Amino acid replacements in a minibinder against glucosamine-6-phosphate deaminase

The target is glucosamine-6-phosphate deaminase from Clostridia.

Target sequence: MRVIVANTYEEGARAAADIIEKLVRENPTCTLGLATGSSPVGMYKELARRCKEEGLDFSKVHSVNLDEYVGLEPTHPQSYRYFMDDNLFNHINIDKANTYVAKGVGDIEANLKEFNDILDKTDIDLQVLGVGPDGHLGFNEPGATLYEKAHKETLEDSTIDANTRFFESRDEVPKYAVTMGMGSIMKAKTLLMIINGNKQEAARKLLMEDKIDPMCPATFMRLHRDAVVVIEKKLADEIGYKG

Starting binder sequence: MFGYDPLDLFEELFEERVGREPTEEEIDEFFKEFRKKARKAGRPSLEYFLDDDDLRDFLEDTLEDWLKRR

In silico complex, binder last:
């Protein structure tokens, strides 16, 4: 596992973008596993800049997203399809027919079967990951066991309650999500995790402890052949990481 | 597991700035403004915030603007 300590959020975004740019230039037909959230947004902005200003070419690149909420139309501002369009896909020359985000509406069991069929047939060259403060990846939550394949996950009440302020009512907050399983994530040739913010416990368990702990799913990255962690220096210093 | 609630943070910030607890009507009015601002900023749900400090900063800016309009 290689660790890149970045002095700022933006420096980390550029370091992550350098890794993806190298992959895209060397393998223009690569498949990227992509994630939503605030951690990868800076990297997406930098990739968009390199596409528009430096000719980085995404026209033959494919993508598969980590997860999606159940119950939101793809056009809903809070769907992960919308997030990806708004933060990356509309700003680069990727063919949207080559982008896959699981559908959160319609027949969810059929959508999960499709997701698993795609994951079984697709060699993801690089998987972008954030991490939760408890070490979760996608919606793979801490637990005694972890799912191998893509599945429907029930959101925790605390997550639903905290999100209530972003919706007109609690009833409108998604109660479920579909997510890649841990086996799906671990199949990627490269894992690229971006860690920003107050993630001290997860980062300590991942970087400072020689343990693989399903109560911190991020620690499974220690088993991967080609894992890269981009961590902000403030957080690295707070946990005592020396490199 | 998301370890902080926007309401709890707002109540803290409001008390710091105004010197009392917000009323139910003030909570409802503030969070209508918060949702509009969060959506326009591309942060339509809790996972688009890096951490509690990021959310607190956003709530504080929103509170400043909202108090000026009242």
């Amino acid at each position: 596992m290689r660790v890149i300590v970045a002095n700022t959020y933006e420096e980390g975004a550029r370091a992550a973008a350098d890794i993806i740019e190298k992959l895209v230039r060397e393998n223009p037909t690569c498949t990227l596993g992509l994630a939503t959230g605030s951690s990868p947004v800076g990297m997406y902005k930098e990739l968009a800049r390199r596409c528009k200003e430096e000719g980085l070419d995404f026209s033959k690149v494919h993508s598969v997203n980590l997860d999606e909420y159940v119950g939101l139309e793809p056009t809903h501002p809070q769907s992960y399809r919308y997030f990806m369009d708004d933060n990356l896909f509309n700003h680069i020359n990727i063919d949207k027919a080559n982008t896959y985000v699981a559908k959160g509406v319609g027949d969810i069991e059929a959508n999960l079967k499709e997701f698993n069929d795609i994951l079984d047939k697709t060699d993801i060259d690089l998987q972008v990951l954030g991490v939760g403060p408890d070490g979760h990846l996608g919606f793979n939550e801490p637990g005694a066991t972890l799912y191998e394949k893509a599945h429907k996950e029930t959101l925790e009440d605390s997550t639903i309650d905290a999100n209530t302020r972003f919706f007109e009512s609690r009833d409108e907050v998604p109660k479920y999500a579909v997510t890649m399983g841990m086996g799906s994530i671990m199949k990627a040739k490269t894992l690229l995790m971006i860690i920003n913010g107050n993630k001290q416990e997860a980062a300590r368990k991942l970087l400072m402890e020689d343990k693989i702990d399903p109560m911190c799913p991020a620690t499974f990255m220690r088993l991967h052949r080609d894992a890269v962690v981009v961590i902000e220096k403030k957080l690295a210093d707070e946990i005592g990481y020396k490199g | 597991m998301f370890g902080y609630d926007p309401l709890d943070l707002f109540e803290e910030l409001f008390e710091e700035r105004v010197g009392r607890e917000p009323t139910e009507e003030e909570i409802d009015e503030f969070f209508k403004e918060f949702r509009k601002k969060a959506r326009k900023a591309g942060r339509p749900s809790l996972e688009y915030f890096l951490d509690d400090d990021d959310l607190r900063d956003f709530l504080e800016d929103t509170l400043e603007d909202w108090l000026k309009r009242r």

Every structure and outcome here is a computed prediction, with nothing measured at the bench.

1. The first candidate carries F49I and is predicted to bind far worse. In a binder loop, F49 rests against target F166 while its backbone hydrogen-bonds to target S38. With isoleucine, the model cannot place the binder reliably. A short, branched side chain probably makes a poor substitute for the ring, and the starting design remains the parent sequence.

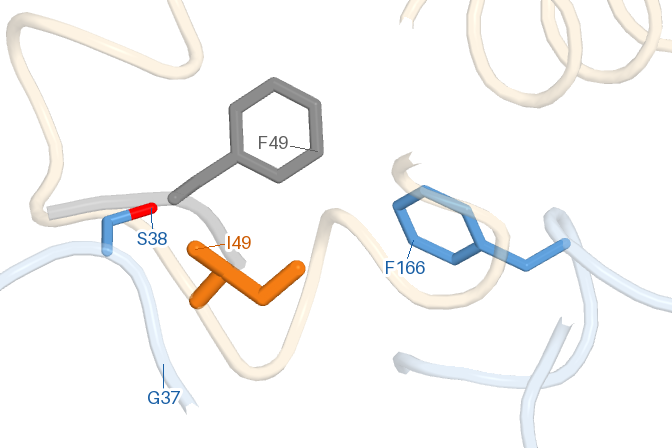
F49I laid onto the earlier pose, with the old side chain gray, the new one orange, and target G37, S38 and F166 blue. Dashes in these pictures mark polar contacts in a single prediction; a bond that most other predictions lack is treated as absent in the text.

2. With L46P, the modelled interface improves. In the same loop, leucine touches target A162 and F166 and makes a backbone hydrogen bond to N163. Proline gives up that bond and nestles against target N163 and F166, while binder D5 and L50 pick up target D161 and G197, respectively. A stiffer loop may outweigh the lost bond. L46P enters the parent sequence.

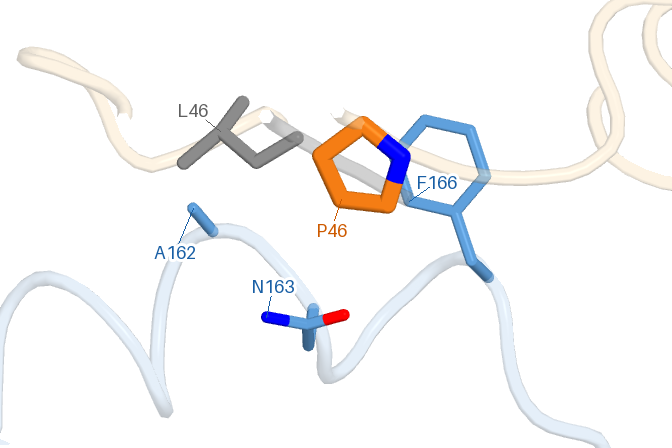
L46P beside target A162, N163 and F166.

3. F34D makes the candidate far less likely to bind, by the model. F34, on the binder's second helix, leans on target F166, and with aspartate no dependable arrangement emerges. Putting a small, charged group where aromatic rings meet presumably spoils a hydrophobic cluster. F34 stays.

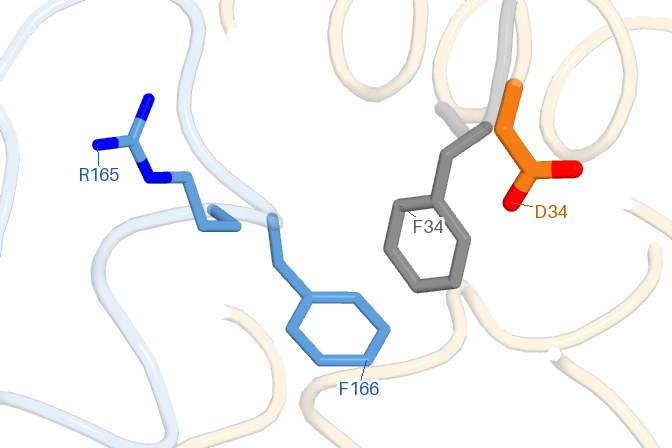
F34D superimposed on the earlier pose, with target R165 and F166.

4. The replacement P44H is computed to be favorable. Histidine preserves this loop position's contact with target P77 and its backbone hydrogen bond to Q78, and also reaches target Y82. Elsewhere, binder L50 trades target G197 for Y9, and binder D51 loses some contact with target N198. The larger, polar ring may fit this edge of the site better, and it is carried forward.

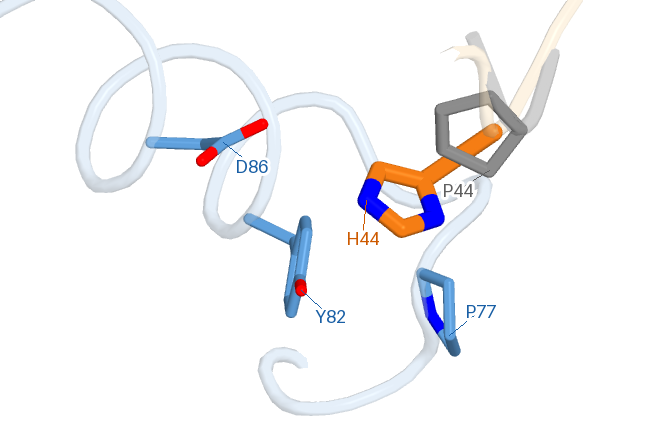
P44H with target P77, Y82 and D86.

5. F2S and Y4M come together, and the modelled interaction gets stronger. Near the binder's N-terminus, F2 lies against target P133, and Y4 grazes target A162 and N198; the new residues only brush A162. Binder M1 gains a backbone hydrogen bond to target S38, while binder E47 loses its bond to target Y69. These contacts do not clearly explain the gain, and neither replacement can be credited alone. Both join the parent sequence.

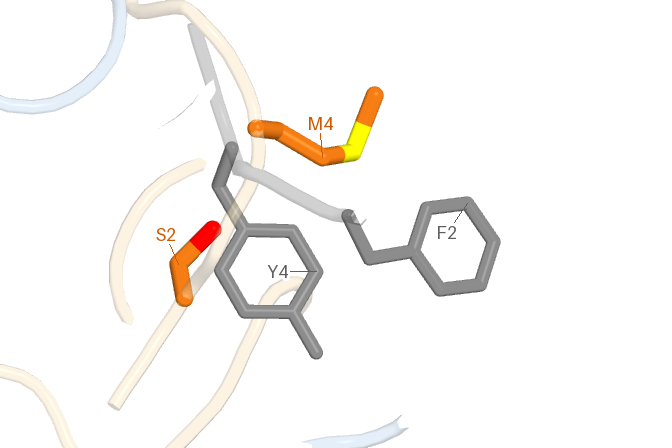
F2S and Y4M, with the old binder laid onto the new pose and no target residue near enough to draw.

6. The modelled interface deteriorates sharply with R35P. From the binder's second helix, arginine lies along target R165, F166 and F167 and hydrogen-bonds to the backbone of R165 and F167. Proline retains only the F166 contact and probably distorts the helix too. New contacts, including a salt bridge from binder D5 to target R165, do not compensate, so R35 is kept.

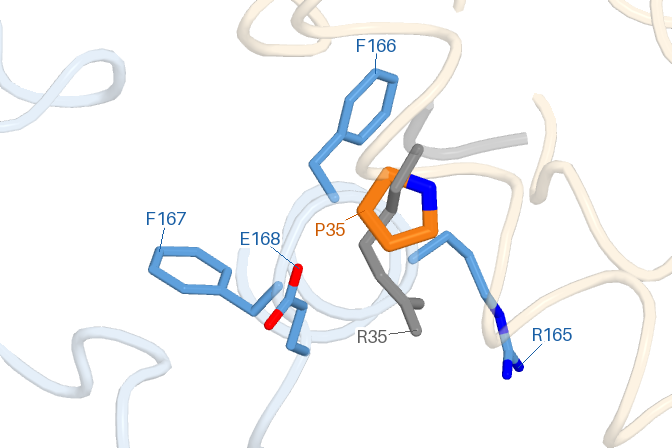
R35P next to target R165, F166, F167 and E168.

7. D52E leaves predicted binding about the same. Aspartate, on the binder's third helix, only skims target N198, and glutamate finds no lasting partner. Binder E47 regains its hydrogen bond to target Y69 as binder M1 loses its own to target S38. The position seems peripheral, and the parent sequence stands.

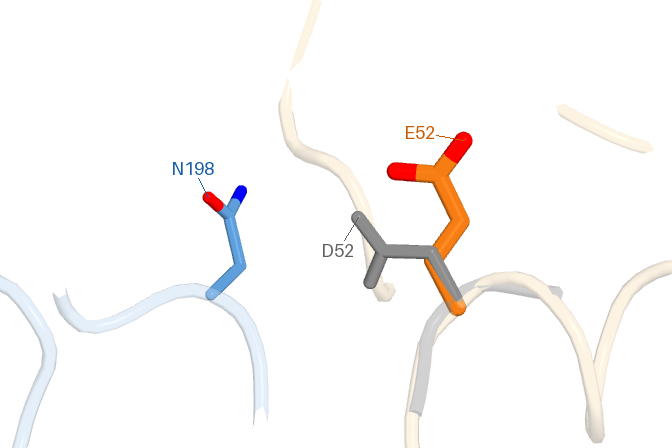
D52E near target N198.

8. The candidate with T62V is about as likely to bind as the parent sequence, by the model. Neither threonine nor the similarly sized valine engages the target steadily from this spot on the third helix, which probably explains the indifference. The replacement is not kept.

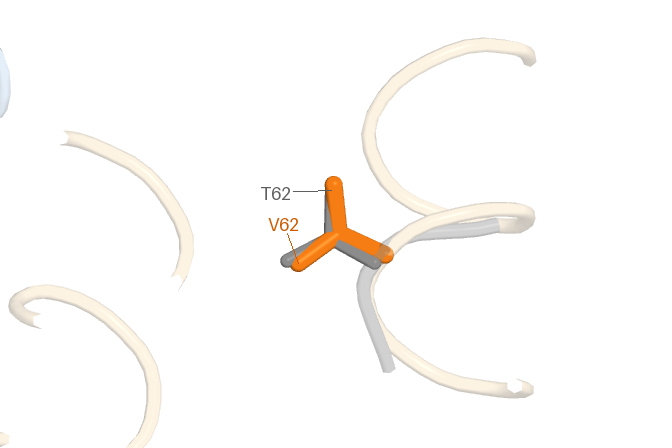
T62V, with no target residue close enough to show.

9. Combining D5E, L7F and P46K is computed to be unfavorable. Each position keeps its target partners: 5 stays near the like-charged D161, 7 against R165, and 46 against A162, N163 and F166. Other contacts shift in both directions. Losing proline's rigidity could contribute, but the contacts give no clear cause and the replacements cannot be separated. All three are dropped.

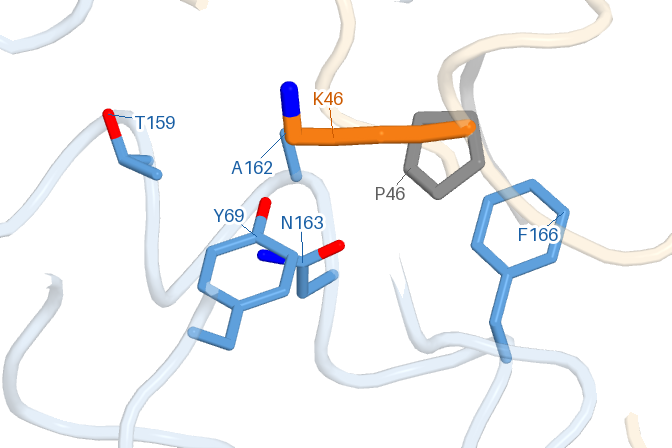
P46K among target Y69, T159, A162, N163 and F166.

10. A candidate with K40E, F49Y and D52E is predicted to bind better. Tyrosine keeps the ring contact with target F166, and its backbone makes a hydrogen bond to target S38 that F49 lacks in the parent sequence. Binder position 40, on the second helix, has no stable target contact before or after, and E52 has none either. Binder R35 now touches target E168, while binder H44 loses target Y82 but hydrogen-bonds to the backbone of target P77. Since D52E alone is neutral, F49Y is a plausible contributor, though the charge reversal at 40 may also matter. All three pass into the parent sequence.

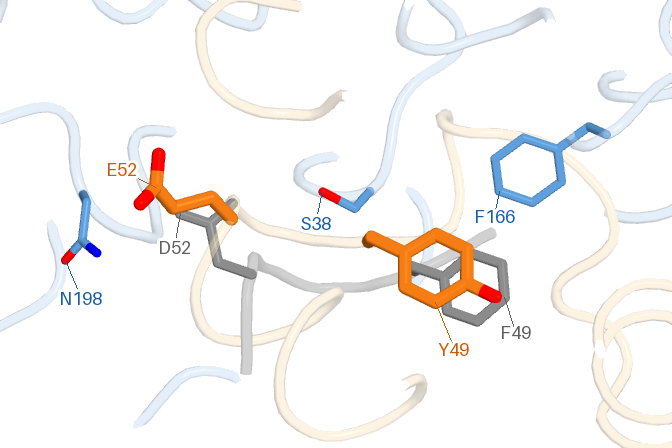
F49Y and D52E with target S38, F166 and N198.

11. With H44M, the modelled interaction gets much weaker. Methionine keeps the backbone hydrogen bond to target Q78 but neither rests on target P77 nor bonds to its backbone. A flexible side chain with no hydrogen-bond donor apparently cannot stand in for the histidine ring. H44 remains.

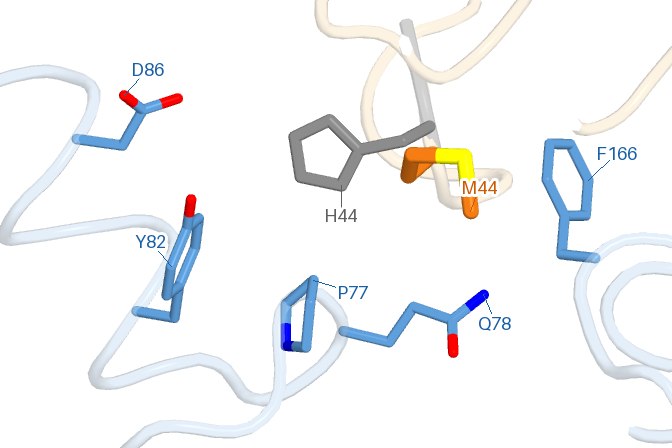
H44M with target P77, Q78, Y82, D86 and F166.

12. Y49P is computed to be strongly unfavorable. Tyrosine engages target F166 and S38, whereas the proline candidate has no trustworthy placement. Proline lacks both an aromatic ring and a backbone NH, and it restricts the loop's shape. Given the isoleucine result, the missing ring is the likely common cause, and Y49 stays.

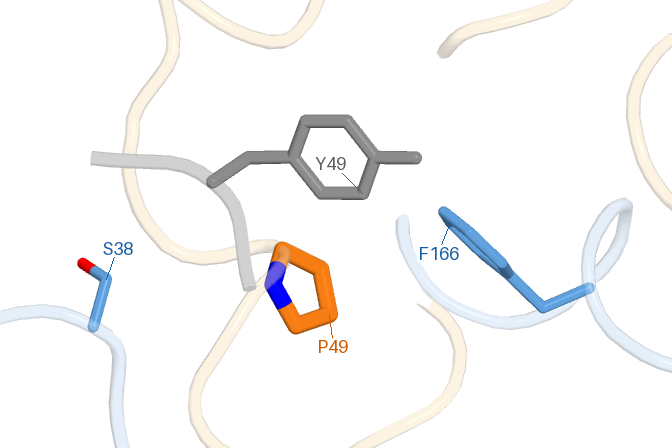
Y49P overlaid on the earlier pose, beside target S38 and F166.

13. The F31L candidate is predicted to bind far worse. Both side chains reach target R165 from the second helix, so the contacts alone do not account for so large a drop. A phenyl ring can offer arginine a cation–π interaction and may also brace the binder's core better than leucine. Binder P6 also loses target A162, and binder Y48 no longer nestles against target N87. F31 is retained.

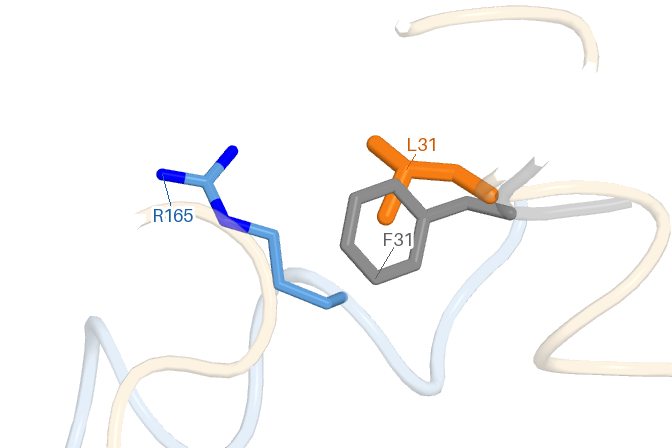
F31L against target R165.

14. E47T makes binding less likely, by the model. This loop glutamate lies against target G37, Y80 and F83 and hydrogen-bonds to Y80. Threonine preserves the main-chain hydrogen bond with target S38 and still touches Y80, but loses the rest. It is probably too short to fill this recess, so the parent sequence keeps E47.

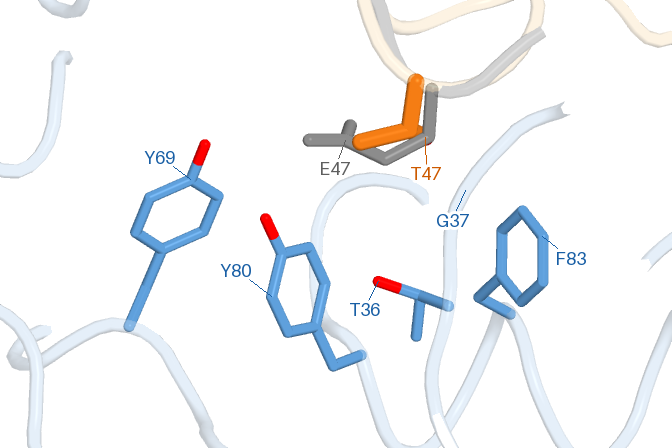
E47T among target T36, G37, Y69, Y80 and F83.

15. When M1H, D5Y and L50H are made together, the modelled interface deteriorates greatly. Where binder M1 touches target A162, histidine hydrogen-bonds to target H136, E141 and the G138 backbone and meets F139 and T159. Binder Y5 leaves target D161 for S158 and A162, and binder H50 adds a hydrogen bond to target S38. However, binder P46 loses target A162 and N163, and binder R35 loses target E168. The new contacts may come at the expense of the central fit, though no single replacement can be blamed. None is kept.

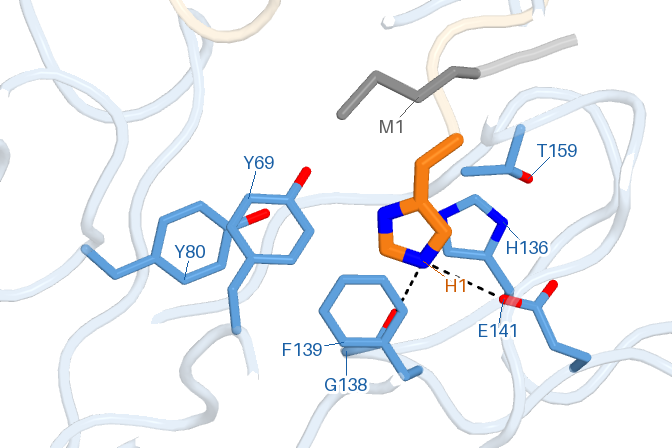
M1H with target Y69, Y80, H136, G138, F139, E141 and T159.

16. The candidate bearing M4F, P6V and Y49D is far less likely to bind, by the model. In the parent sequence, M4 grazes target A162, P6 sits against target A162 and R165, and Y49 meets target F166 and S38. After the changes, the binder cannot be positioned with any certainty. Losing the ring at 49 fits the earlier results, but the other replacements may contribute. The parent sequence is unchanged.

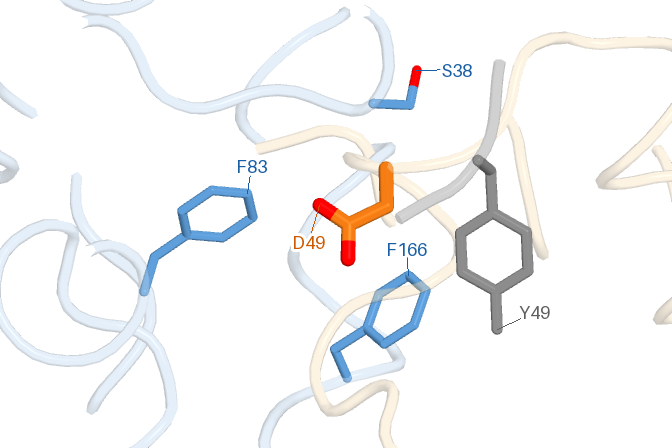
Y49D set onto the earlier pose, with target S38, F83 and F166.

The best design overall is candidate 10, which carries F2S, Y4M, K40E, P44H, L46P, F49Y and D52E. It is predicted to bind far better than the starting design, and its interface is modelled with confidence.

Final binder sequence: MSGMDPLDLFEELFEERVGREPTEEEIDEFFKEFRKKAREAGRHSPEYYLDEDDLRDFLEDTLEDWLKRR

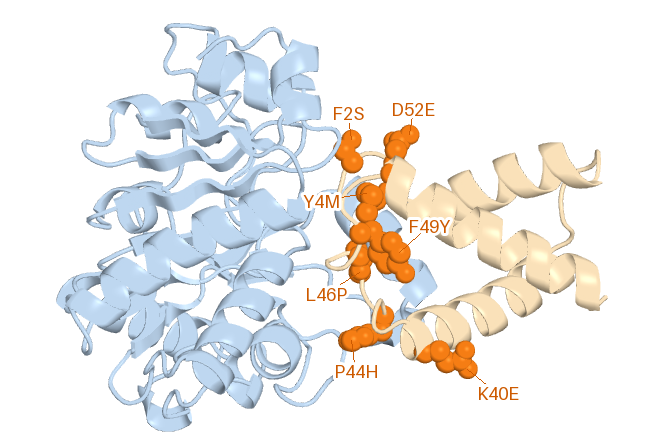
The whole final complex, with the target pale blue, the binder pale orange, and side chains that differ from the start as orange spheres.

The predictions favor a binder that surrounds target R165 and F166 with aromatic rings: phenylalanine at binder positions 31 and 34, and tyrosine or phenylalanine at 49. Arginine at 35 complements them by running along the same stretch and hydrogen-bonding to its backbone. In the binder's loop, they favor histidine at 44 against target P77, proline at 46 against target N163 and F166, and a glutamate at 47 long enough to bond to target Y80, with the main chain of 47 and 49 holding target S38.

Binder positions 52 and 62 tolerate the conservative changes tried, and 2 and 4 need no aromatic side chain. The changes to avoid, by the model, are removing the rings at 31, 34 or 49, putting proline at 35 or methionine at 44, and shortening 47 to threonine. Extra hydrogen bonds elsewhere are no assurance of better predicted binding when the central contacts loosen.